The binder covers an acidic face of a Streptomyces acyl carrier protein, where a short ridge of helical leucines is ringed by aspartates and glutamates from the neighboring helices and loops. The starting design is a minibinder of 68 residues that lays two helices across this surface.

Target sequence: MTSTMANSQQTTADKDELRAIVARVLELGTEEVTDDAGFRDDLGVDSLALLEIATQIEAAFGVSLTDDDISAADTLDEIQQLLDKARRSDS

Starting binder sequence: SKARKRRIIRRARKILAPIMDSTTDRTVEEVKREAGLSEEQERELRSIILRALAAILSAILERIKKLL

Predicted starting complex, target first:
Amino acid sequence: MTSTMANSQQTTADKDELRAIVARVLELGTEEVTDDAGFRDDLGVDSLALLEIATQIEAAFGVSLTDDDISAADTLDEIQQLLDKARRSDS
Amino acid sequence: SKARKRRIIRRARKILAPIMDSTTDRTVEEVKREAGLSEEQERELRSIILRALAAILSAILERIKKLL
């Protein structure tokens, strides 16, 4: 119970930072970047914006993301999963 | 005119992204044809070129933002 609640709070804080990065690169308000909004279909993310976002995430969280994983991710939830995976590998 | 600046940068990014992708693809294909690359070498080369171009284009966009 306590561990599950702490993980949810940490994941939410991480996701809010990810949302801010995406919104800043795309020049959108954070309210426009919902958790399940499709980067390509709903938000119009192109390959350059996606790499800019990935680079800022790598810098902000001290992780490395592969280009294949970045290309496959299409939502904040998927980016969160990549961040969680990268943190386990870099530890 | 913050709204105009944001619109200009978004339009510039939409122009530059396909150029980045096309330049990366053409460069990889030329090196692959001339040198013969394994699949791993091709992926690595593509990543190097793509990341380098993205860094250059992002820096250009930041400079444009400061001019506006």

Nothing here is measured in the lab: every structure is computed, and every effect is judged from the predicted interface.

In the starting complex, Met20 on the binder's first helix and Leu50, Ala54 and Leu57 on its second cover the ridge formed by target Leu48 and Leu51. Around them, binder Arg13, Arg51 and Lys65 form salt bridges with the acidic rim. Each variant is made from the running best, at first the starting design, and compared with it.

The first variant, L16F, replaces a leucine on the binder's first helix that only grazes target Leu48. The result is a large predicted loss. The variant cannot be placed reliably on the target, so its contacts are unknown. Since the leucine does so little at the interface, the rigid aromatic ring may be upsetting the binder's own packing.

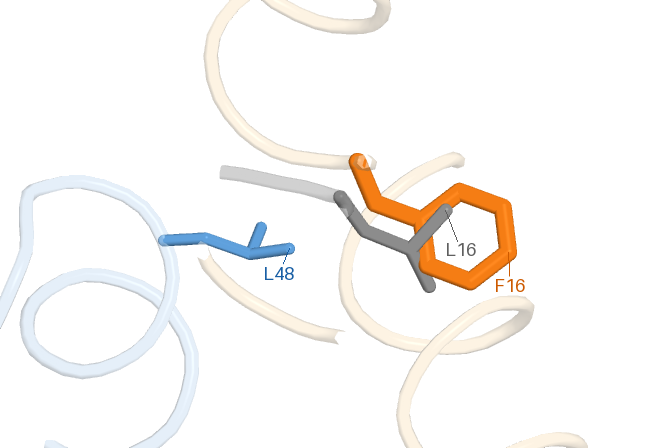
Binder replacement L16F beside target Leu48, with the old side chain in gray, the new one in orange and the target in blue. Throughout, dashed lines are the polar contacts of just the one model drawn; the text goes by what most predictions agree on, which may be fewer bonds.

D21N turns a first-helix aspartate, hydrogen bonded to target Ser47, into its neutral amide. Predicted binding is essentially unchanged, and the running best keeps the aspartate. Asn21 also bonds to that serine, which suggests that the contact does not depend on a negative charge.

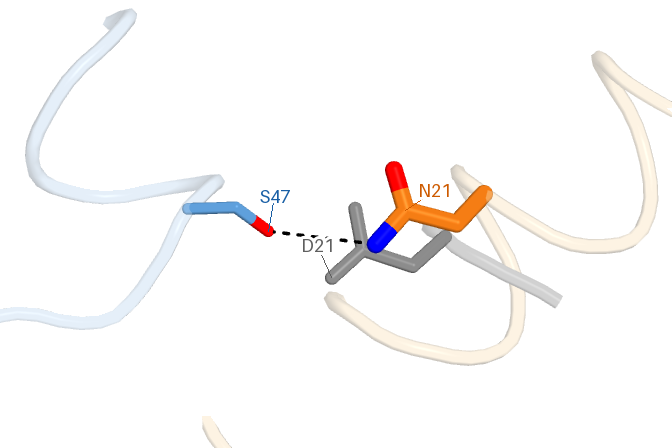
Binder replacement D21N with target Ser47.

R33E reverses the charge of a first-helix residue that has no consistent contact with the target. The replacement is computed to be neutral and is not kept. The glutamate finds no steady partner either, and probably lies too far from the acidic surface for its charge to matter.

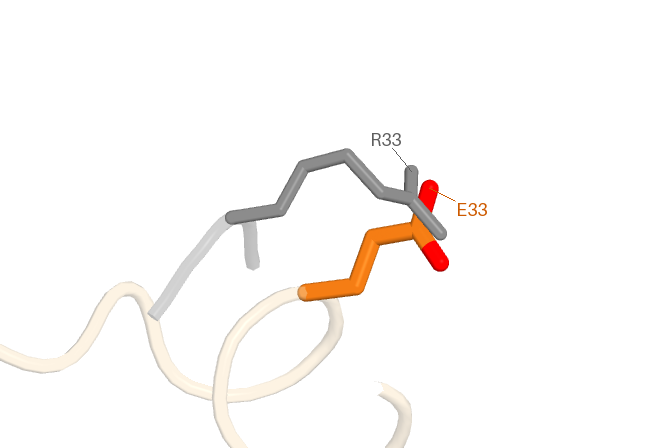
Binder replacement R33E, with no target residue near enough to draw.

On the second helix, R51N replaces an arginine that forms salt bridges with target Glu58 and Asp67 and a hydrogen bond to the backbone of target Leu65. This variant is a poorer predicted binder and is set aside. No dependable bound arrangement emerges. Asparagine is short and uncharged, so it is unlikely to span these partners as arginine does.

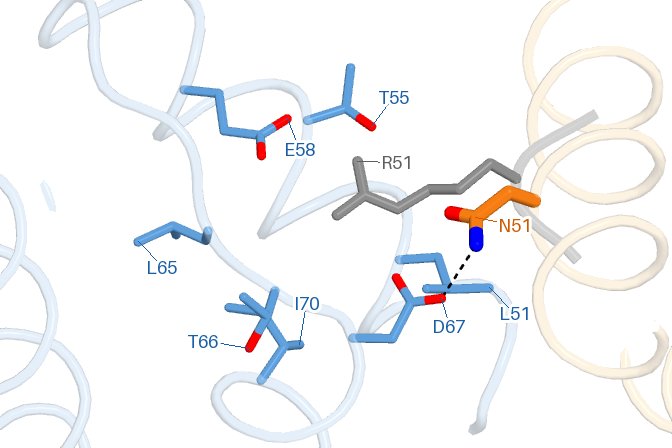
Binder replacement R51N among target residues including Glu58, Leu65 and Asp67.

L50F enlarges the neighboring binder leucine, which rests against target Leu51. It is computed to be unfavorable, so the leucine stays. The variant's position on the target is uncertain. Both side chains are hydrophobic, which points to size or shape as the likely difficulty: a flat ring may not fit where a branched aliphatic chain does.

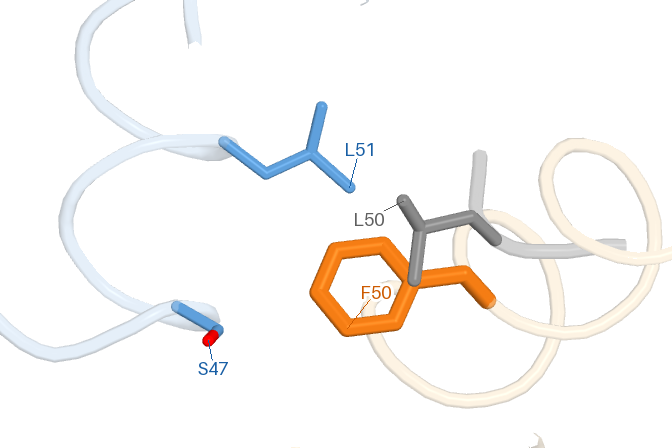
Binder replacement L50F near target Ser47 and Leu51.

R13V alters a first-helix arginine that lies against target Asp46, Leu48 and Ala49, pairs with target Glu52 and donates a hydrogen bond to the backbone of target Val25. The predicted loss is large, and the arginine is retained. The resulting complex is too uncertain to read contacts from. Arginine offers both a long stem for packing and a charged tip, and valine presumably falls short on reach as well as charge.

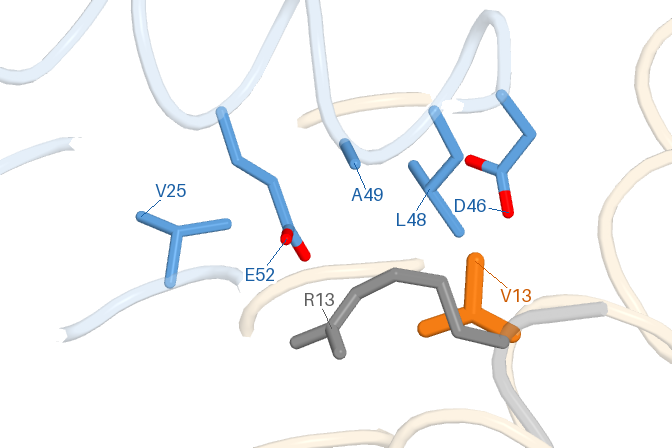
Binder replacement R13V, overlaid on the earlier design's pose, with target Val25, Asp46, Leu48, Ala49 and Glu52.

In S58F, phenylalanine takes the place of a second-helix serine that touches target Glu52 and hydrogen bonds to it. The variant is a better predicted binder and becomes the running best. The ring spreads across target Val25, Leu48, Ala49 and Glu52. Nearby, binder Arg13 gives up its bond to the target Val25 backbone and gains a salt bridge with target Asp46. Covering this largely nonpolar patch appears to be worth more than the hydrogen bonds surrendered.

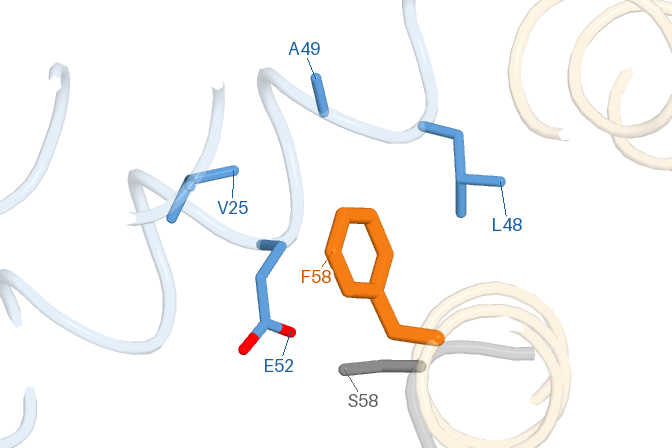
Binder replacement S58F with target Val25, Leu48, Ala49 and Glu52.

K14E reverses the charge of a first-helix lysine that hydrogen bonds to the backbone of target Gly44. A predicted loss follows, and the lysine stays. Glu14 merely brushes target Asp46. Binder Phe58 trades its contacts with target Val25 and Ala49 for one with Leu51, and binder Glu62 comes close to the like charge of target Glu52. Glutamate cannot donate the lysine's hydrogen bond and is probably repelled by the acidic loop, which may shift the whole binder.

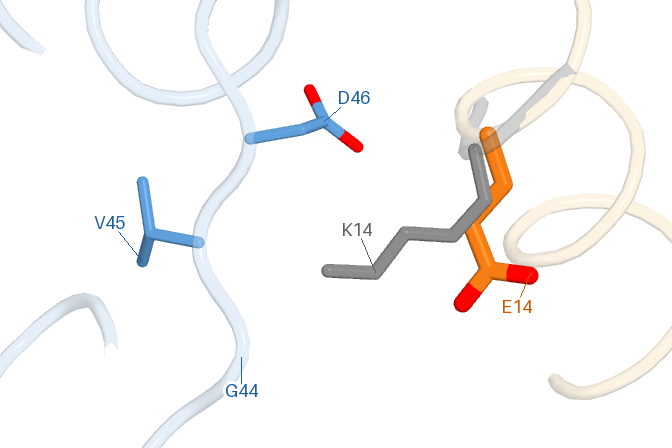
Binder replacement K14E beside target Gly44, Val45 and Asp46.

A54I puts a bulky, branched side chain on the second helix, where alanine sits against target Leu51. The replacement is computed to be strongly unfavorable and is dropped. The prediction no longer settles on a trustworthy binding mode. Alanine likely allows the helix a close approach to the leucine ridge that isoleucine obstructs.

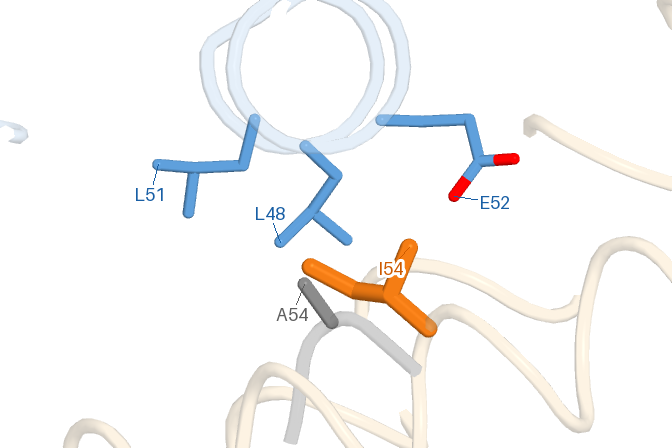
Binder replacement A54I facing target Leu48, Leu51 and Glu52.

R43K exchanges one basic residue for another early in the second helix, where the arginine makes only glancing contact with target Asp68. This brings a predicted gain, and the running best now carries both R43K and S58F. Lys43 forms a salt bridge with that aspartate. With the charge unchanged, the benefit seems to come from geometry, the lysine placing its tip better against the carboxylate.

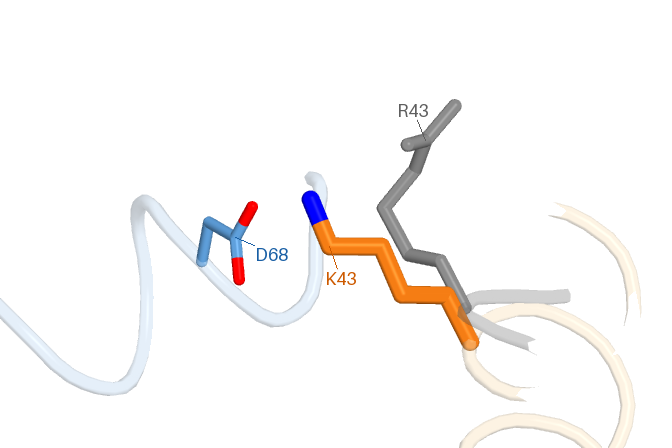
Binder replacement R43K with target Asp68.

The next variant combines F58S and E62A on the second helix. In the running best, Phe58 lies against target Val25 and Glu52, while Glu62 has no persistent target contact. Together they are computed to be unfavorable, and neither is carried forward. Ser58 recovers its hydrogen bond to target Glu52, Ala62 makes no steady contact, and binder Arg13 swaps its salt bridge with target Asp46 for the earlier bond to the Val25 backbone. Losing the ring is the likely cause, given the result of S58F alone, but the separate effect of E62A is unknown.

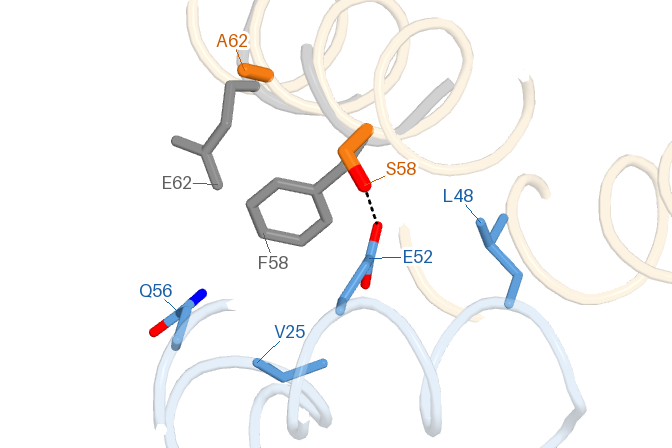
Binder replacements F58S and E62A with target Val25, Leu48, Glu52 and Gln56.

A17S adds a hydroxyl to a first-helix alanine that touches target Asp46. Predicted binding stays about level, so the running best is unchanged. Ser17 keeps that contact and adds hydrogen bonds to the backbone of target Ser47 and Leu48. These bonds may only repay the cost of taking the hydroxyl out of water.

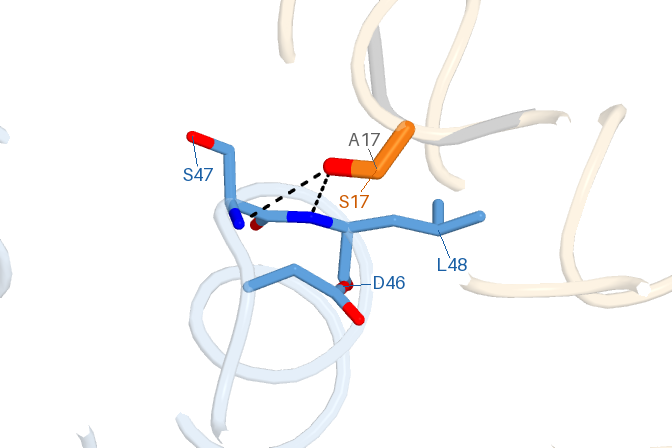
Binder replacement A17S beside target Asp46, Ser47 and Leu48.

R10N shortens a first-helix arginine that lies along target Glu27 and hydrogen bonds to its backbone. The variant is a poorer predicted binder and is discarded. Asn10 scarcely reaches target Leu26, although binder Arg6 picks up a contact with target Leu28. Holding this acidic loop probably calls for the length and positive charge that asparagine lacks.

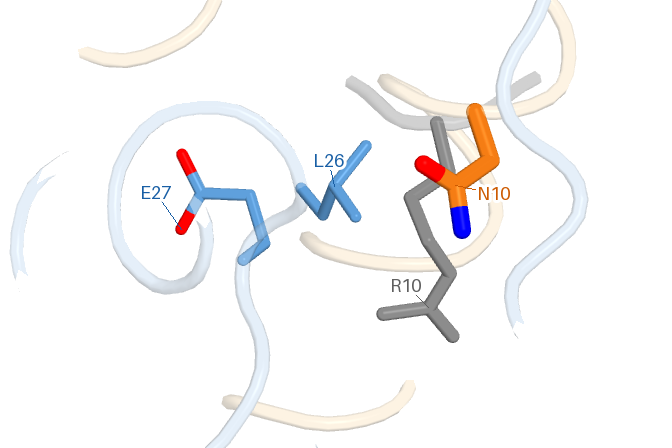
Binder replacement R10N near target Leu26 and Glu27.

I9M and A17S come together on the first helix, where Ile9 contacts target Glu27 and Ala17 contacts target Asp46. The pair is computed to be favorable, and both join the running best. Met9 remains against target Glu27, Ser17 again bonds to the backbone of target Ser47 and Leu48, and binder Arg13 gains packing with target Leu26. Because A17S alone is neutral, the gain may come from the methionine or from the combination. I9M is not tested alone, and its own contacts do not explain the difference.

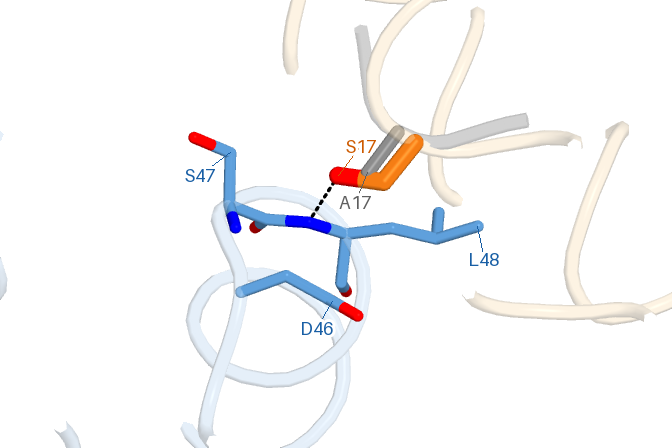
Binder replacement A17S, from the paired variant, with target Asp46, Ser47 and Leu48.

A54E introduces a long acidic side chain in place of the second-helix alanine that meets target Leu51. The outcome is a predicted loss, and the alanine stays. Glu54 touches target Leu48, Leu51 and Glu52, bringing its negative charge close to the last of these. Binder Phe58 loses contact with target Ala49, while binder Ser17 gains a hydrogen bond to target Ser47. Since uncharged isoleucine also fares badly here, crowding is the likely shared cause, with repulsion a possible further cost for glutamate.

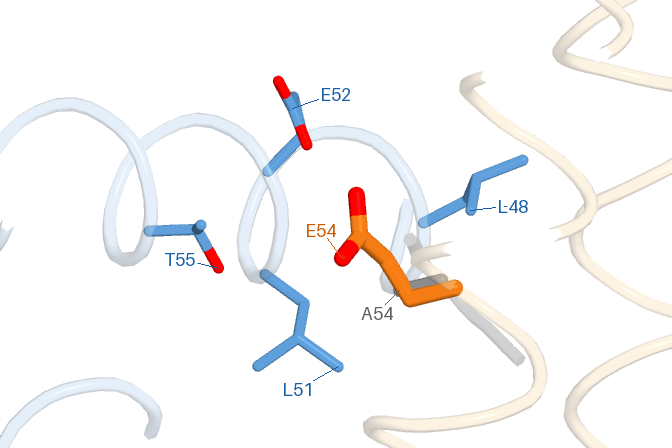
Binder replacement A54E facing target Leu48, Leu51, Glu52 and Thr55.

R13L substitutes leucine for the first-helix arginine, which now lies against target Leu26, Asp46, Leu48 and Ala49 and forms a salt bridge with Asp46. This is a much poorer predicted binder, and the running best stands. Leu13 still touches target Asp46 and Leu48, but the salt bridge is gone. Binder Arg10 lets go of target Glu27, and binder Lys14 loses its bond to target Gly44. New contacts from binder Arg6 to target Leu28 and Glu32, and from binder Met9 to target Leu26, do not compensate. Taken with the valine result, this suggests that hydrophobic packing alone cannot replace an arginine that helps seat the first helix.

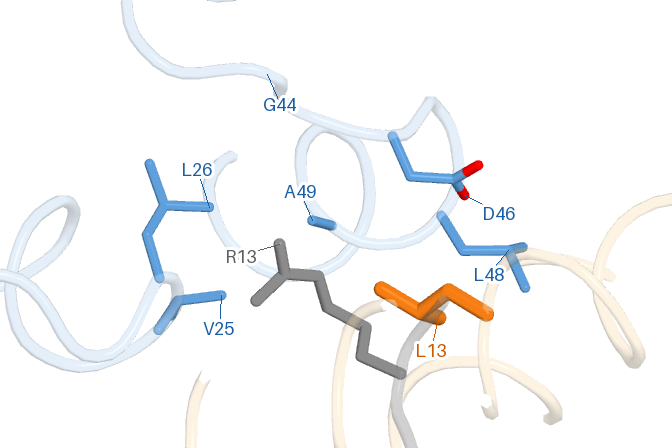
Binder replacement R13L among target Val25, Leu26, Gly44, Asp46, Leu48 and Ala49.

The best design overall carries I9M, A17S, R43K and S58F. It is a far better predicted binder than the starting design, and its interface is modelled with confidence.

Final binder sequence: SKARKRRIMRRARKILSPIMDSTTDRTVEEVKREAGLSEEQEKELRSIILRALAAILFAILERIKKLL

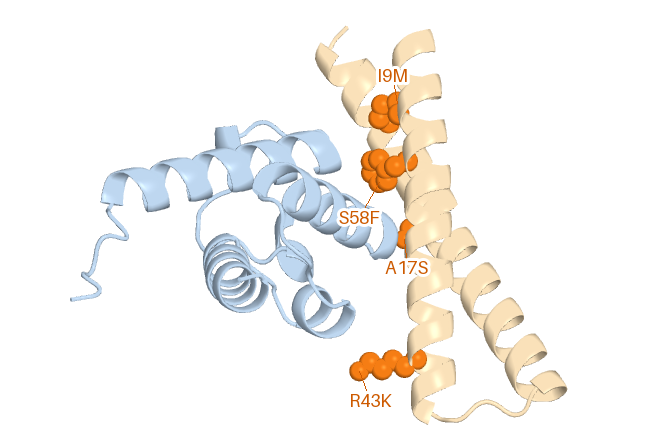
The whole final complex, with the target in pale blue, the binder in pale orange and the side chains that differ from the start as orange spheres.

Against this target, the predictions favor a closely fitted hydrophobic center over target Leu48 and Leu51, supplied by binder Met20, Leu50, Ala54 and Leu57. An aromatic ring suits binder position 58, where it can cover the adjoining patch around target Val25 and Ala49. Added bulk is disfavored at the other hydrophobic sites enlarged: binder position 54 does best as alanine, and positions 16 and 50 prefer leucine to phenylalanine. Methionine at binder position 9 is favored together with serine at 17, and position 21 can bond to target Ser47 with either aspartate or asparagine.

Around that center, the predictions favor long, positively charged side chains that reach the acidic rim and its exposed backbone. On the binder's first helix, these are Arg13 at target Asp46, Arg10 at target Glu27, and Lys14 at target Gly44 and Asp46. On the second, they are Arg51 at target Glu58 and Asp67, and lysine in preference to arginine at position 43, opposite target Asp68. The changes to avoid are trading Arg10, Arg13 or Arg51 for shorter neutral residues, crowding the leucine ridge, and placing glutamate at binder position 14 or 54, next to the target's own carboxylates.